Refining a nanobody against an eL8/eL30/eS12/Gadd45 domain protein

The target is a ribosomal protein of the eL8/eL30/eS12/Gadd45 domain family, and the chain modelled here may be only one domain of it. Proteins of this family are best known for binding RNA.

Target sequence: MNLQNLGLLKKAGKIIVGRKAIKYKKKKIKLIILARDLSYRSRRDIQLFAEKNGIDIIIGPTMSEIGEALGSRPVGIIGVCGPYHSLILRK

The site combines a charged helical face with a greasy strand. The helices offer Y40, R43, R44, Q47, L48, A50 and E51. Beside them runs the strand stretch D56, I57, I58 and I59, with L34 on another strand, and loops add R36, G54, I55, Y84, I88 and R90 around the edge. A binder therefore meets positive charge, exposed isoleucine and a lone acid, D56, within a small area.

The binder is a nanobody, numbered sequentially along its chain.

Starting design: QVQLQESGGGLVQAGGSLRLSCAASGRTDEIIGIGWFRQAPGKEREFVAAINFNLETTNYADSVKGRFTISRDNAKNTVYLQMNSLKPEDTAVYYCAAQVTWNTRGRYDYWGQGTQVTVSS

Modelled complex:
């Protein structure tokens, strides 16, 4: 996963942060990134949500690393709007 | 960035058992699921079983339910397919595959080379 592209996509308004916002804006989201240190209950719940809504998932770095890339506090769950999600999957 | 290696295939008589292994290496901490597929001569590749690491759930093709069990070892780098009560119809090349991008389309990102399972009557 390319952390530099996370920051660029946030500046472009293509990053949705947190469970509540992701559920509200689910139609815009093509990819969910789960922090690798996200709680087991949260990983399970987001996996179920993504399956119901046809949204792809990857495992990203830690919550602290994601937060740092976004210029924010630690973040466990983010959504990426399309079509720019392909920039996250490249290394 | 993920490599998969199957092992444990071979020749077995009907009613017998085999255990296949799928050893993962590389960026294994990004794997969300492992599936087993098989392809018999003249047939399309078909789904056999899968394990989802986020849900800790398993799923099986109807043709193998009750006979095959997919499981994951303590190191979490190896997934097994225990095949019991084997039938000649189970004869195929068995492939393991990994999802690092989970998707509803059932597409897998990395594939092993395959291991032959032959069940004689």
């Amino acid at each position: 996963m390319n952390l530099q592209n996370l920051g660029l996509l946030k500046k472009a308004g293509k990053i949705i942060v947190g469970r509540k916002a992701i559920k509200y804006k689910k139609k815009k989201i093509k990819l969910i990134i789960l922090a690798r240190d996200l709680s087991y209950r949260s990983r399970r719940d987001i996996q179920l949500f993504a399956e119901k809504n046809g949204i792809d998932i990857i495992i990203g770095p830690t919550m602290s690393e994601i937060g740092e890339a976004l210029g924010s506090r630690p973040v466990g769950i983010i959504g990426v709007c399309g079509p720019y999600h392909s920039l996250i999957l490249r290394k | 960035q993920v490599q998969l290696q199957e092992s444990g295939g071979g020749l077995v008589q009907a009613g017998g058992s085999l255990r296949l292994s799928c050893a993962a290496s590389g960026r294994t901490d990004e794997i969300i699921g492992i599936g087993w597929f098989r392809q018999a001569p003249g047939k399309e590749r078909e789904f056999v079983a899968a394990i989802n690491f986020n849900l800790e759930t398993t799923n099986y093709a109807d043709s193998v339910k009750g006979r095959f069990t997919i499981s994951r070892d303590n190191a979490k780098n190896t997934v097994y397919l225990q095949m019991n009560s084997l039938k000649p119809e189970d004869t195929a090349v068995y492939y393991c595959a990994a999802q690092v991008t989970w998707n509803t389309r059932g597409r897998y990102d990395y594939w092993g080379q395959g291991t032959q399972v032959t069940v004689s009557s």

In CDR1, binder D29 forms a salt bridge with target R36, and I32 lies against I57, I58 and I59. In CDR2, N54 hydrogen-bonds to R43 and Q47, L55 covers R44, Q47 and L48, and E56 rests on Y40. In CDR3, T101 touches D56 and I58, W102 sits over Q47, A50, E51 and I57 while sharing a backbone hydrogen bond with I57, and R105 forms a salt bridge with D56. All of these structures, and every verdict on binding below, come from computation and not from experiment.

The first candidate carries four mutations: R27Y and D29E in CDR1, T101I and N103D in CDR3. R27 has no lasting contact, D29 holds R36, T101 touches D56 and I58, and N103 only grazes D56. Together they are predicted to be severely damaging. The model finds no placement it trusts, so there are no new contacts to interpret. N103D does put a negative charge near the acid D56, which may contribute, but the set cannot be untangled. The starting design stands.

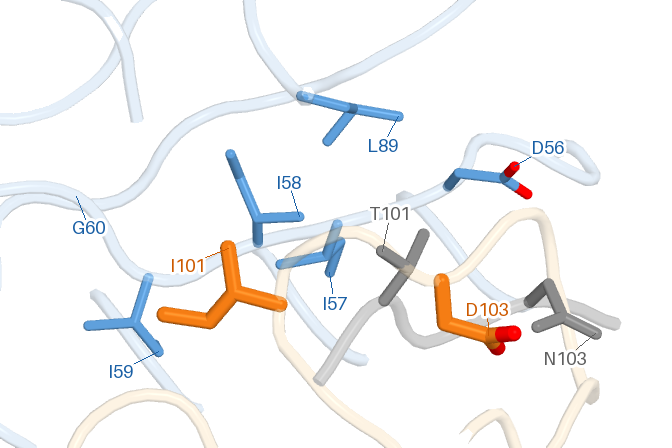
T101I and N103D, with the variant laid onto the earlier design's pose: old side chains gray, new ones orange, and target residues including D56, I57, I58 and I59 blue. In every panel, a dashed line is a polar contact in that particular model; a bond that most other predictions lack is treated as absent in the text.

Next come I32F in CDR1, N52D in CDR2, and N103T and T104A in CDR3. I32 covers the three isoleucines, while N52, N103 and T104 make only glancing contacts, mostly with Q47, E51 and D56. This candidate is predicted to bind worse. F32 keeps the isoleucines and adds Q47, D52 hydrogen-bonds to Q47, and T103 now rests on D56, yet the R105 salt bridge with D56 disappears. That lost charge pair is a plausible cause, though no single mutation can be blamed. The starting design is kept.

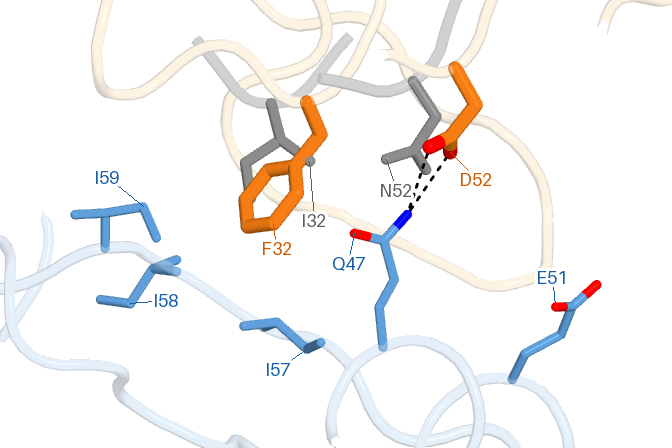
I32F and N52D beside target residues Q47, E51, I57, I58 and I59.

T101E is tried alone. T101, in CDR3, sits against D56 and I58. The mutation is predicted to be severely damaging, and the model no longer settles on a credible pose. A likely reason is charge: glutamate brings a second negative group up to D56. The starting design remains the reference.

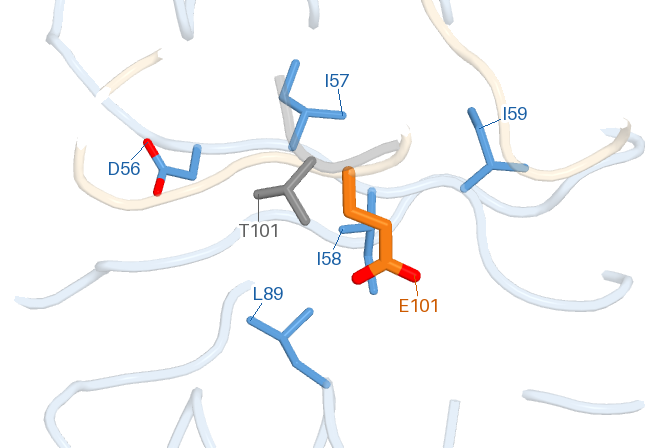
T101E, with the variant laid onto the earlier design's pose, near target residues D56, I57, I58, I59 and L89.

I32F now returns by itself, replacing the CDR1 isoleucine that covers I57, I58 and I59. It is predicted to be advantageous. F32 holds all three isoleucines and reaches Q47 as well; E30 now touches I59 and T104 touches E51, while E56 lets go of Y40. The larger aromatic ring probably covers more of the greasy strand. I32F is carried forward.

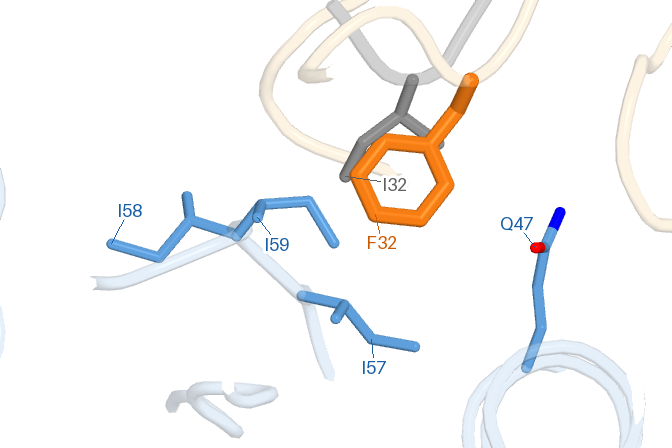
I32F against target residues Q47, I57, I58 and I59.

T101I is also tested alone, on the design carrying F32. The threonine contacts D56 and I58. This mutation is predicted to bind better, and I101 touches the same two residues. With the contacts unchanged, the gain may come from polarity, since isoleucine is a greasier partner for I58 than threonine. T101I joins the best design so far.

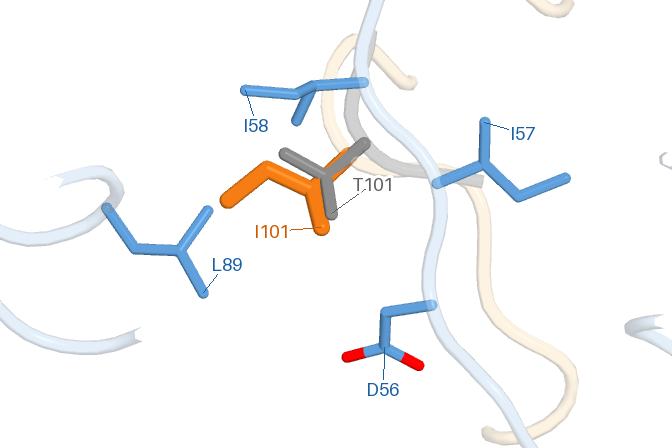
T101I near target residues D56, I57, I58 and L89.

Two mutations follow, N54D in CDR2 and R107E in CDR3. In the best design so far, N54 hydrogen-bonds to Q47, and its backbone does the same to Y40; R107 has no steady contact. The pair is predicted to be advantageous. D54 keeps Q47 and gains a salt bridge with R43, whereas E107 still touches nothing and L55 loses Q47. Opposite charge at R43 is a tempting explanation, but the two mutations are not separated here. Both are kept.

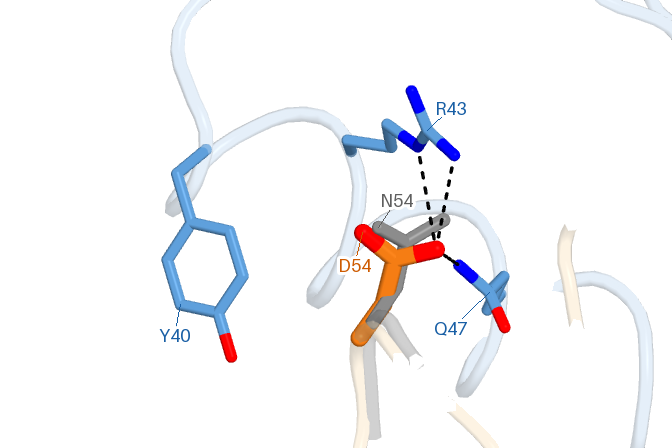
N54D near target residues Y40, R43 and Q47.

N103H changes the CDR3 asparagine that only brushes D56. It is predicted to bind far worse. H103 still does no more than brush D56, and T104 picks up G54, but R105 loses its salt bridge with D56. The bulkier ring may disturb the neighboring arginine. The best design so far is unchanged.

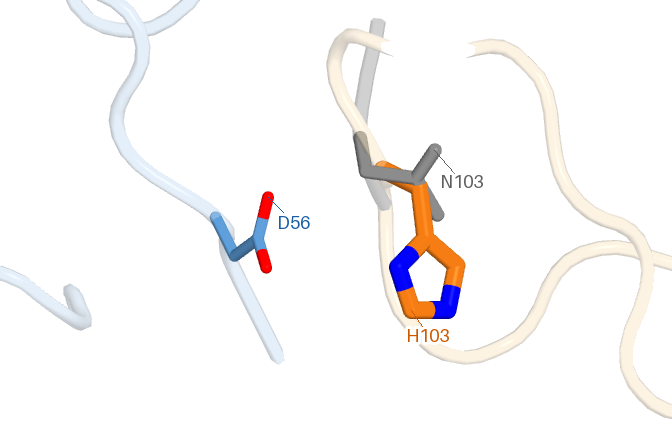
N103H beside target residue D56.

The next candidate pairs E30D with F32A, both in CDR1. E30 forms a salt bridge with R36 and touches I59, while F32 covers Q47 and the three isoleucines. The outcome is predicted to be severely damaging, with no reliable pose. Alanine removes most of the greasy bulk facing the strand, a likely part of the problem, although E30D was changed at the same time. Neither mutation is kept.

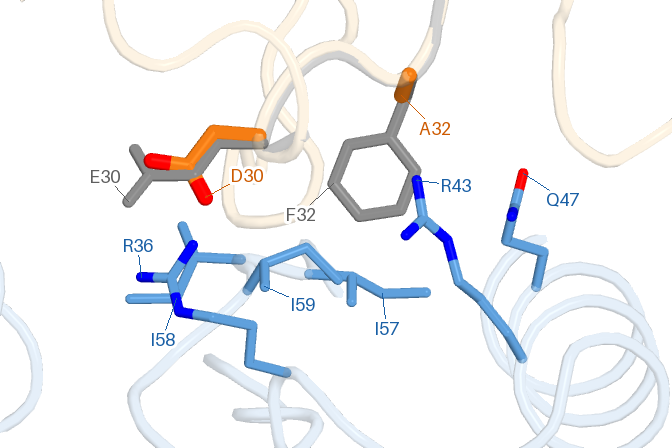
F32A and E30D, with the variant laid onto the earlier design's pose, near target residues R36, R43, Q47, I57, I58 and I59.

F32I reverses the earlier CDR1 change while leaving everything else in place. F32 contacts Q47, I57, I58 and I59. The reversal is predicted to bind far worse. I32 keeps only I57 and I59; E30 leaves I59, D54 no longer rests on R43, and W102 loses Q47, with L55 regaining Q47 in partial return. In this setting, the smaller side chain seems to leave the strand less well covered. F32 stays.

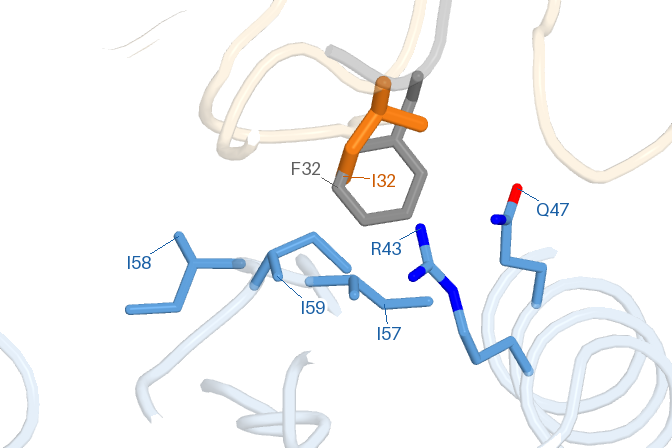
F32I near target residues R43, Q47, I57, I58 and I59.

Four mutations arrive together: N52S and F53Q in CDR2, V100T and I101F in CDR3. N52 hydrogen-bonds to Q47, F53 has no steady contact, V100 grazes I57 and I58, and I101 touches D56 and I58. The set is predicted to be severely damaging, and no pose can be trusted. Two of the changes, F53Q and V100T, swap greasy side chains for polar ones, but the cause cannot be assigned. The best design so far stands.

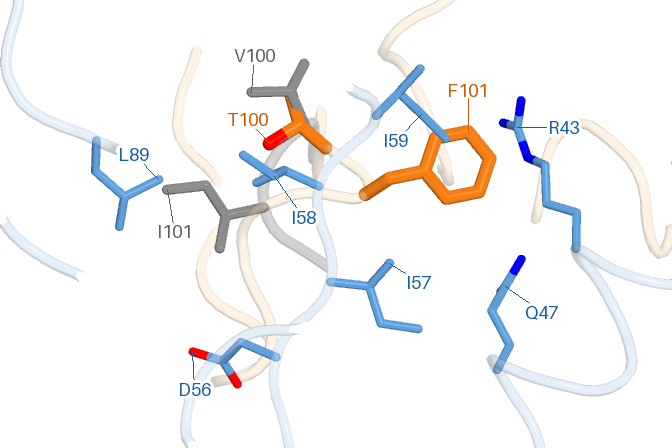
I101F and V100T, with the variant laid onto the earlier design's pose, near target residues including Q47, D56, I57 and I58.

I34M sits in CDR1, away from the target, where I34 makes no steady contact. It is predicted to be tolerated, with binding about the same. M34 touches nothing either, as might be expected when one greasy side chain replaces another out of reach of the target. It is not carried forward.

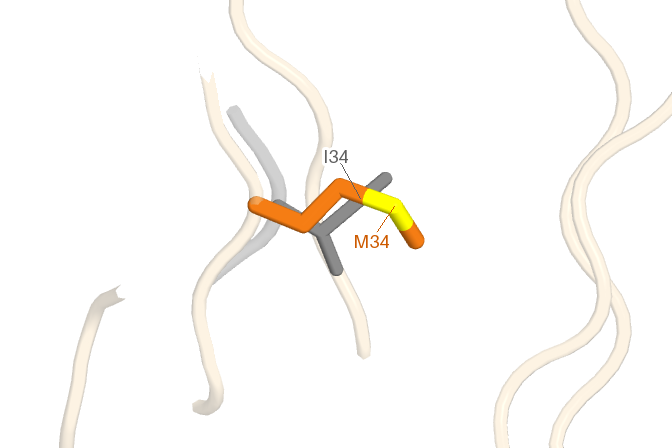
I34M, with no target residue close enough to be drawn.

D54N tests the CDR2 aspartate alone. D54 has its salt bridge with R43 and a hydrogen bond to Q47. The change is predicted to be neutral. N54 keeps the Q47 hydrogen bond, its backbone bonds to Y40 again, and L55 returns to Q47, which may offset the lost charge pair. This weakens the idea that the R43 salt bridge drove the earlier gain. D54 is retained for now.

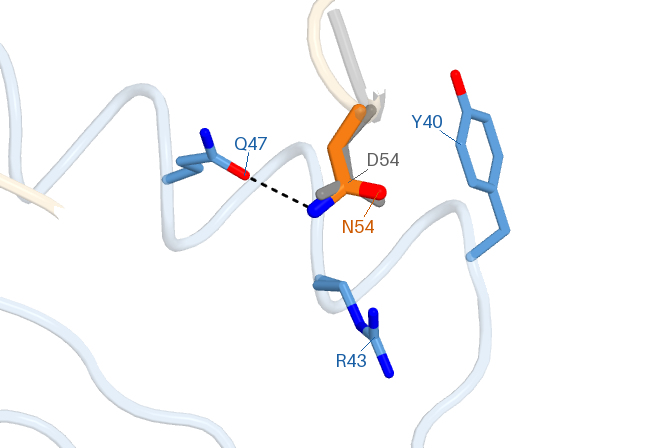
D54N near target residues Y40, R43 and Q47.

Another candidate combines R27K, F32I and G33S in CDR1 with D54N in CDR2. R27 and G33 have no steady contacts, F32 covers Q47 and the isoleucines, and D54 pairs with R43. Together they are predicted to bind better. I32 now reaches I57, I58 and I59, N54 hydrogen-bonds to R43 and Q47, L55 regains Q47, D29 rests on R36 and I101 reaches I88. E30 loses I59, N52 its hydrogen bond to Q47, and T104 its contact with E51. K27 lies near R90, a like charge that should not help by itself. F32I failed alone, so its effect appears to depend on its companions; which one matters is unknown. All four are carried forward.

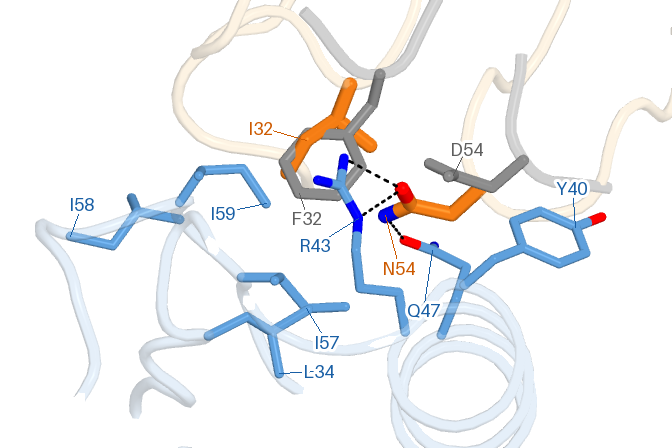
D54N and F32I near target residues L34, Y40, R43, Q47, I57, I58 and I59.

W102F, R105K, D109I and Y110F all fall in CDR3. W102 covers Q47, A50, E51 and I57 and shares a backbone hydrogen bond with I57; R105 forms a salt bridge with D56; D109 and Y110 touch nothing steadily. The group is predicted to be severely damaging, and the model gives no dependable pose. Phenylalanine is smaller than tryptophan, so lost coverage may contribute, but four changes share the blame. None is kept.

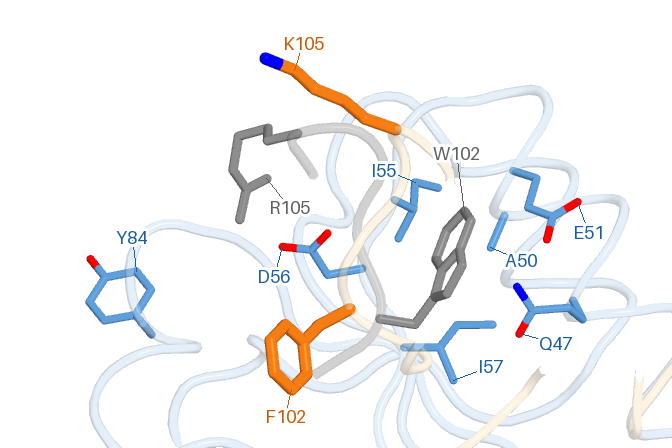
W102F and R105K near target residues Q47, A50, E51, I55, D56, I57 and Y84.

N103S returns to the asparagine that brushes D56. It is predicted to bind far worse. The binder settles in a different pose, where S103 shares a backbone hydrogen bond with I59. That added bond evidently does not compensate, and the contacts do not show why so small a change moves the whole binder. N103 remains.

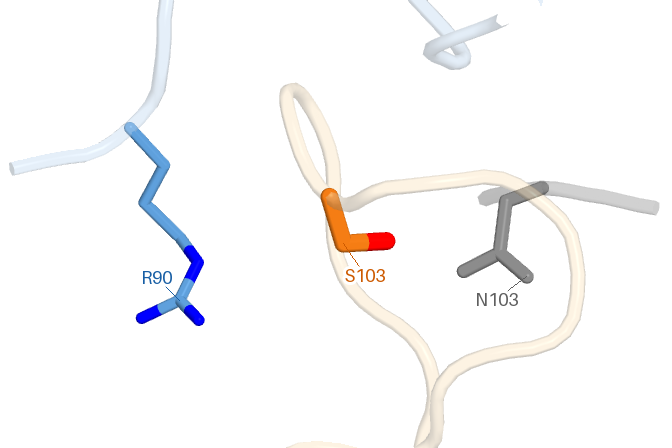
N103S, with the old binder laid onto the new pose, near target residue R90.

Finally, L55Y alters the CDR2 leucine that covers R44, Q47 and L48. It is predicted to bind worse. Y55 keeps all three contacts and adds a hydrogen bond to E51, while I101 shifts from I88 to L89. Nothing in these contacts clearly explains the loss. L55 is retained.

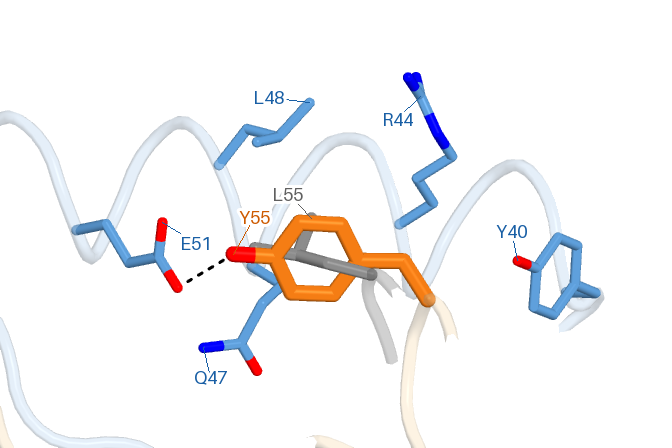
L55Y near target residues Y40, R44, Q47, L48 and E51.

The best design overall is therefore the one that came from the R27K, F32I, G33S and D54N set. Relative to the start it carries R27K, G33S, T101I and R107E, because positions 32 and 54 have returned to their original residues. It is predicted to bind far better than the start, in a confidently modelled pose.

Final design: QVQLQESGGGLVQAGGSLRLSCAASGKTDEIISIGWFRQAPGKEREFVAAINFNLETTNYADSVKGRFTISRDNAKNTVYLQMNSLKPEDTAVYYCAAQVIWNTRGEYDYWGQGTQVTVSS

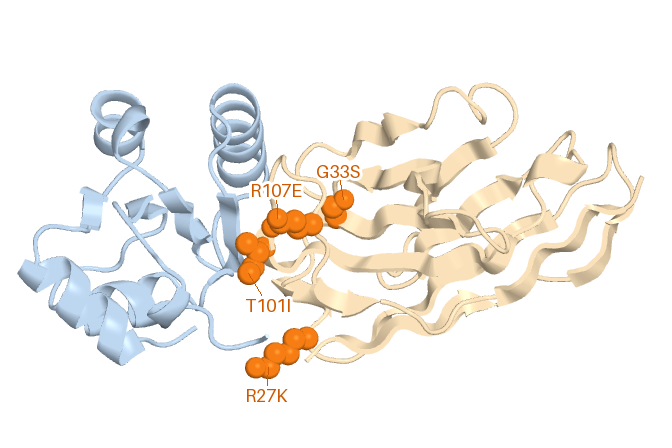
The whole final complex, with the target pale blue, the binder pale orange, and the side chains that differ from the start shown as orange spheres.

For this target, the predictions favor a greasy center ringed by matched charges. Position 32 needs a large hydrophobic side chain against I57, I58 and I59: phenylalanine or isoleucine can serve, depending on the surrounding residues, while alanine appeared only in a failed pair. Position 101 favors isoleucine near I58; glutamate is strongly disfavored beside D56, and phenylalanine was seen only in a failed group. W102 has the broadest CDR3 contact and is best kept, though its replacement was never tested alone.

Around that center, acids at 29 and 30 suit R36 and R90, and R105 suits D56. Position 54 accepts asparagine or aspartate about equally, so a polar side chain facing R43 and Q47 seems enough. Leucine is preferred over tyrosine at 55. N103 deserves particular caution: histidine and serine each did badly alone, despite the asparagine's slight contact. The gains that came with K27, S33 and E107 arrived in groups, so those residues are reasonable to keep but unproven individually. Above all, avoid adding negative charge beside D56, and do not judge a mutation by its number of contacts alone.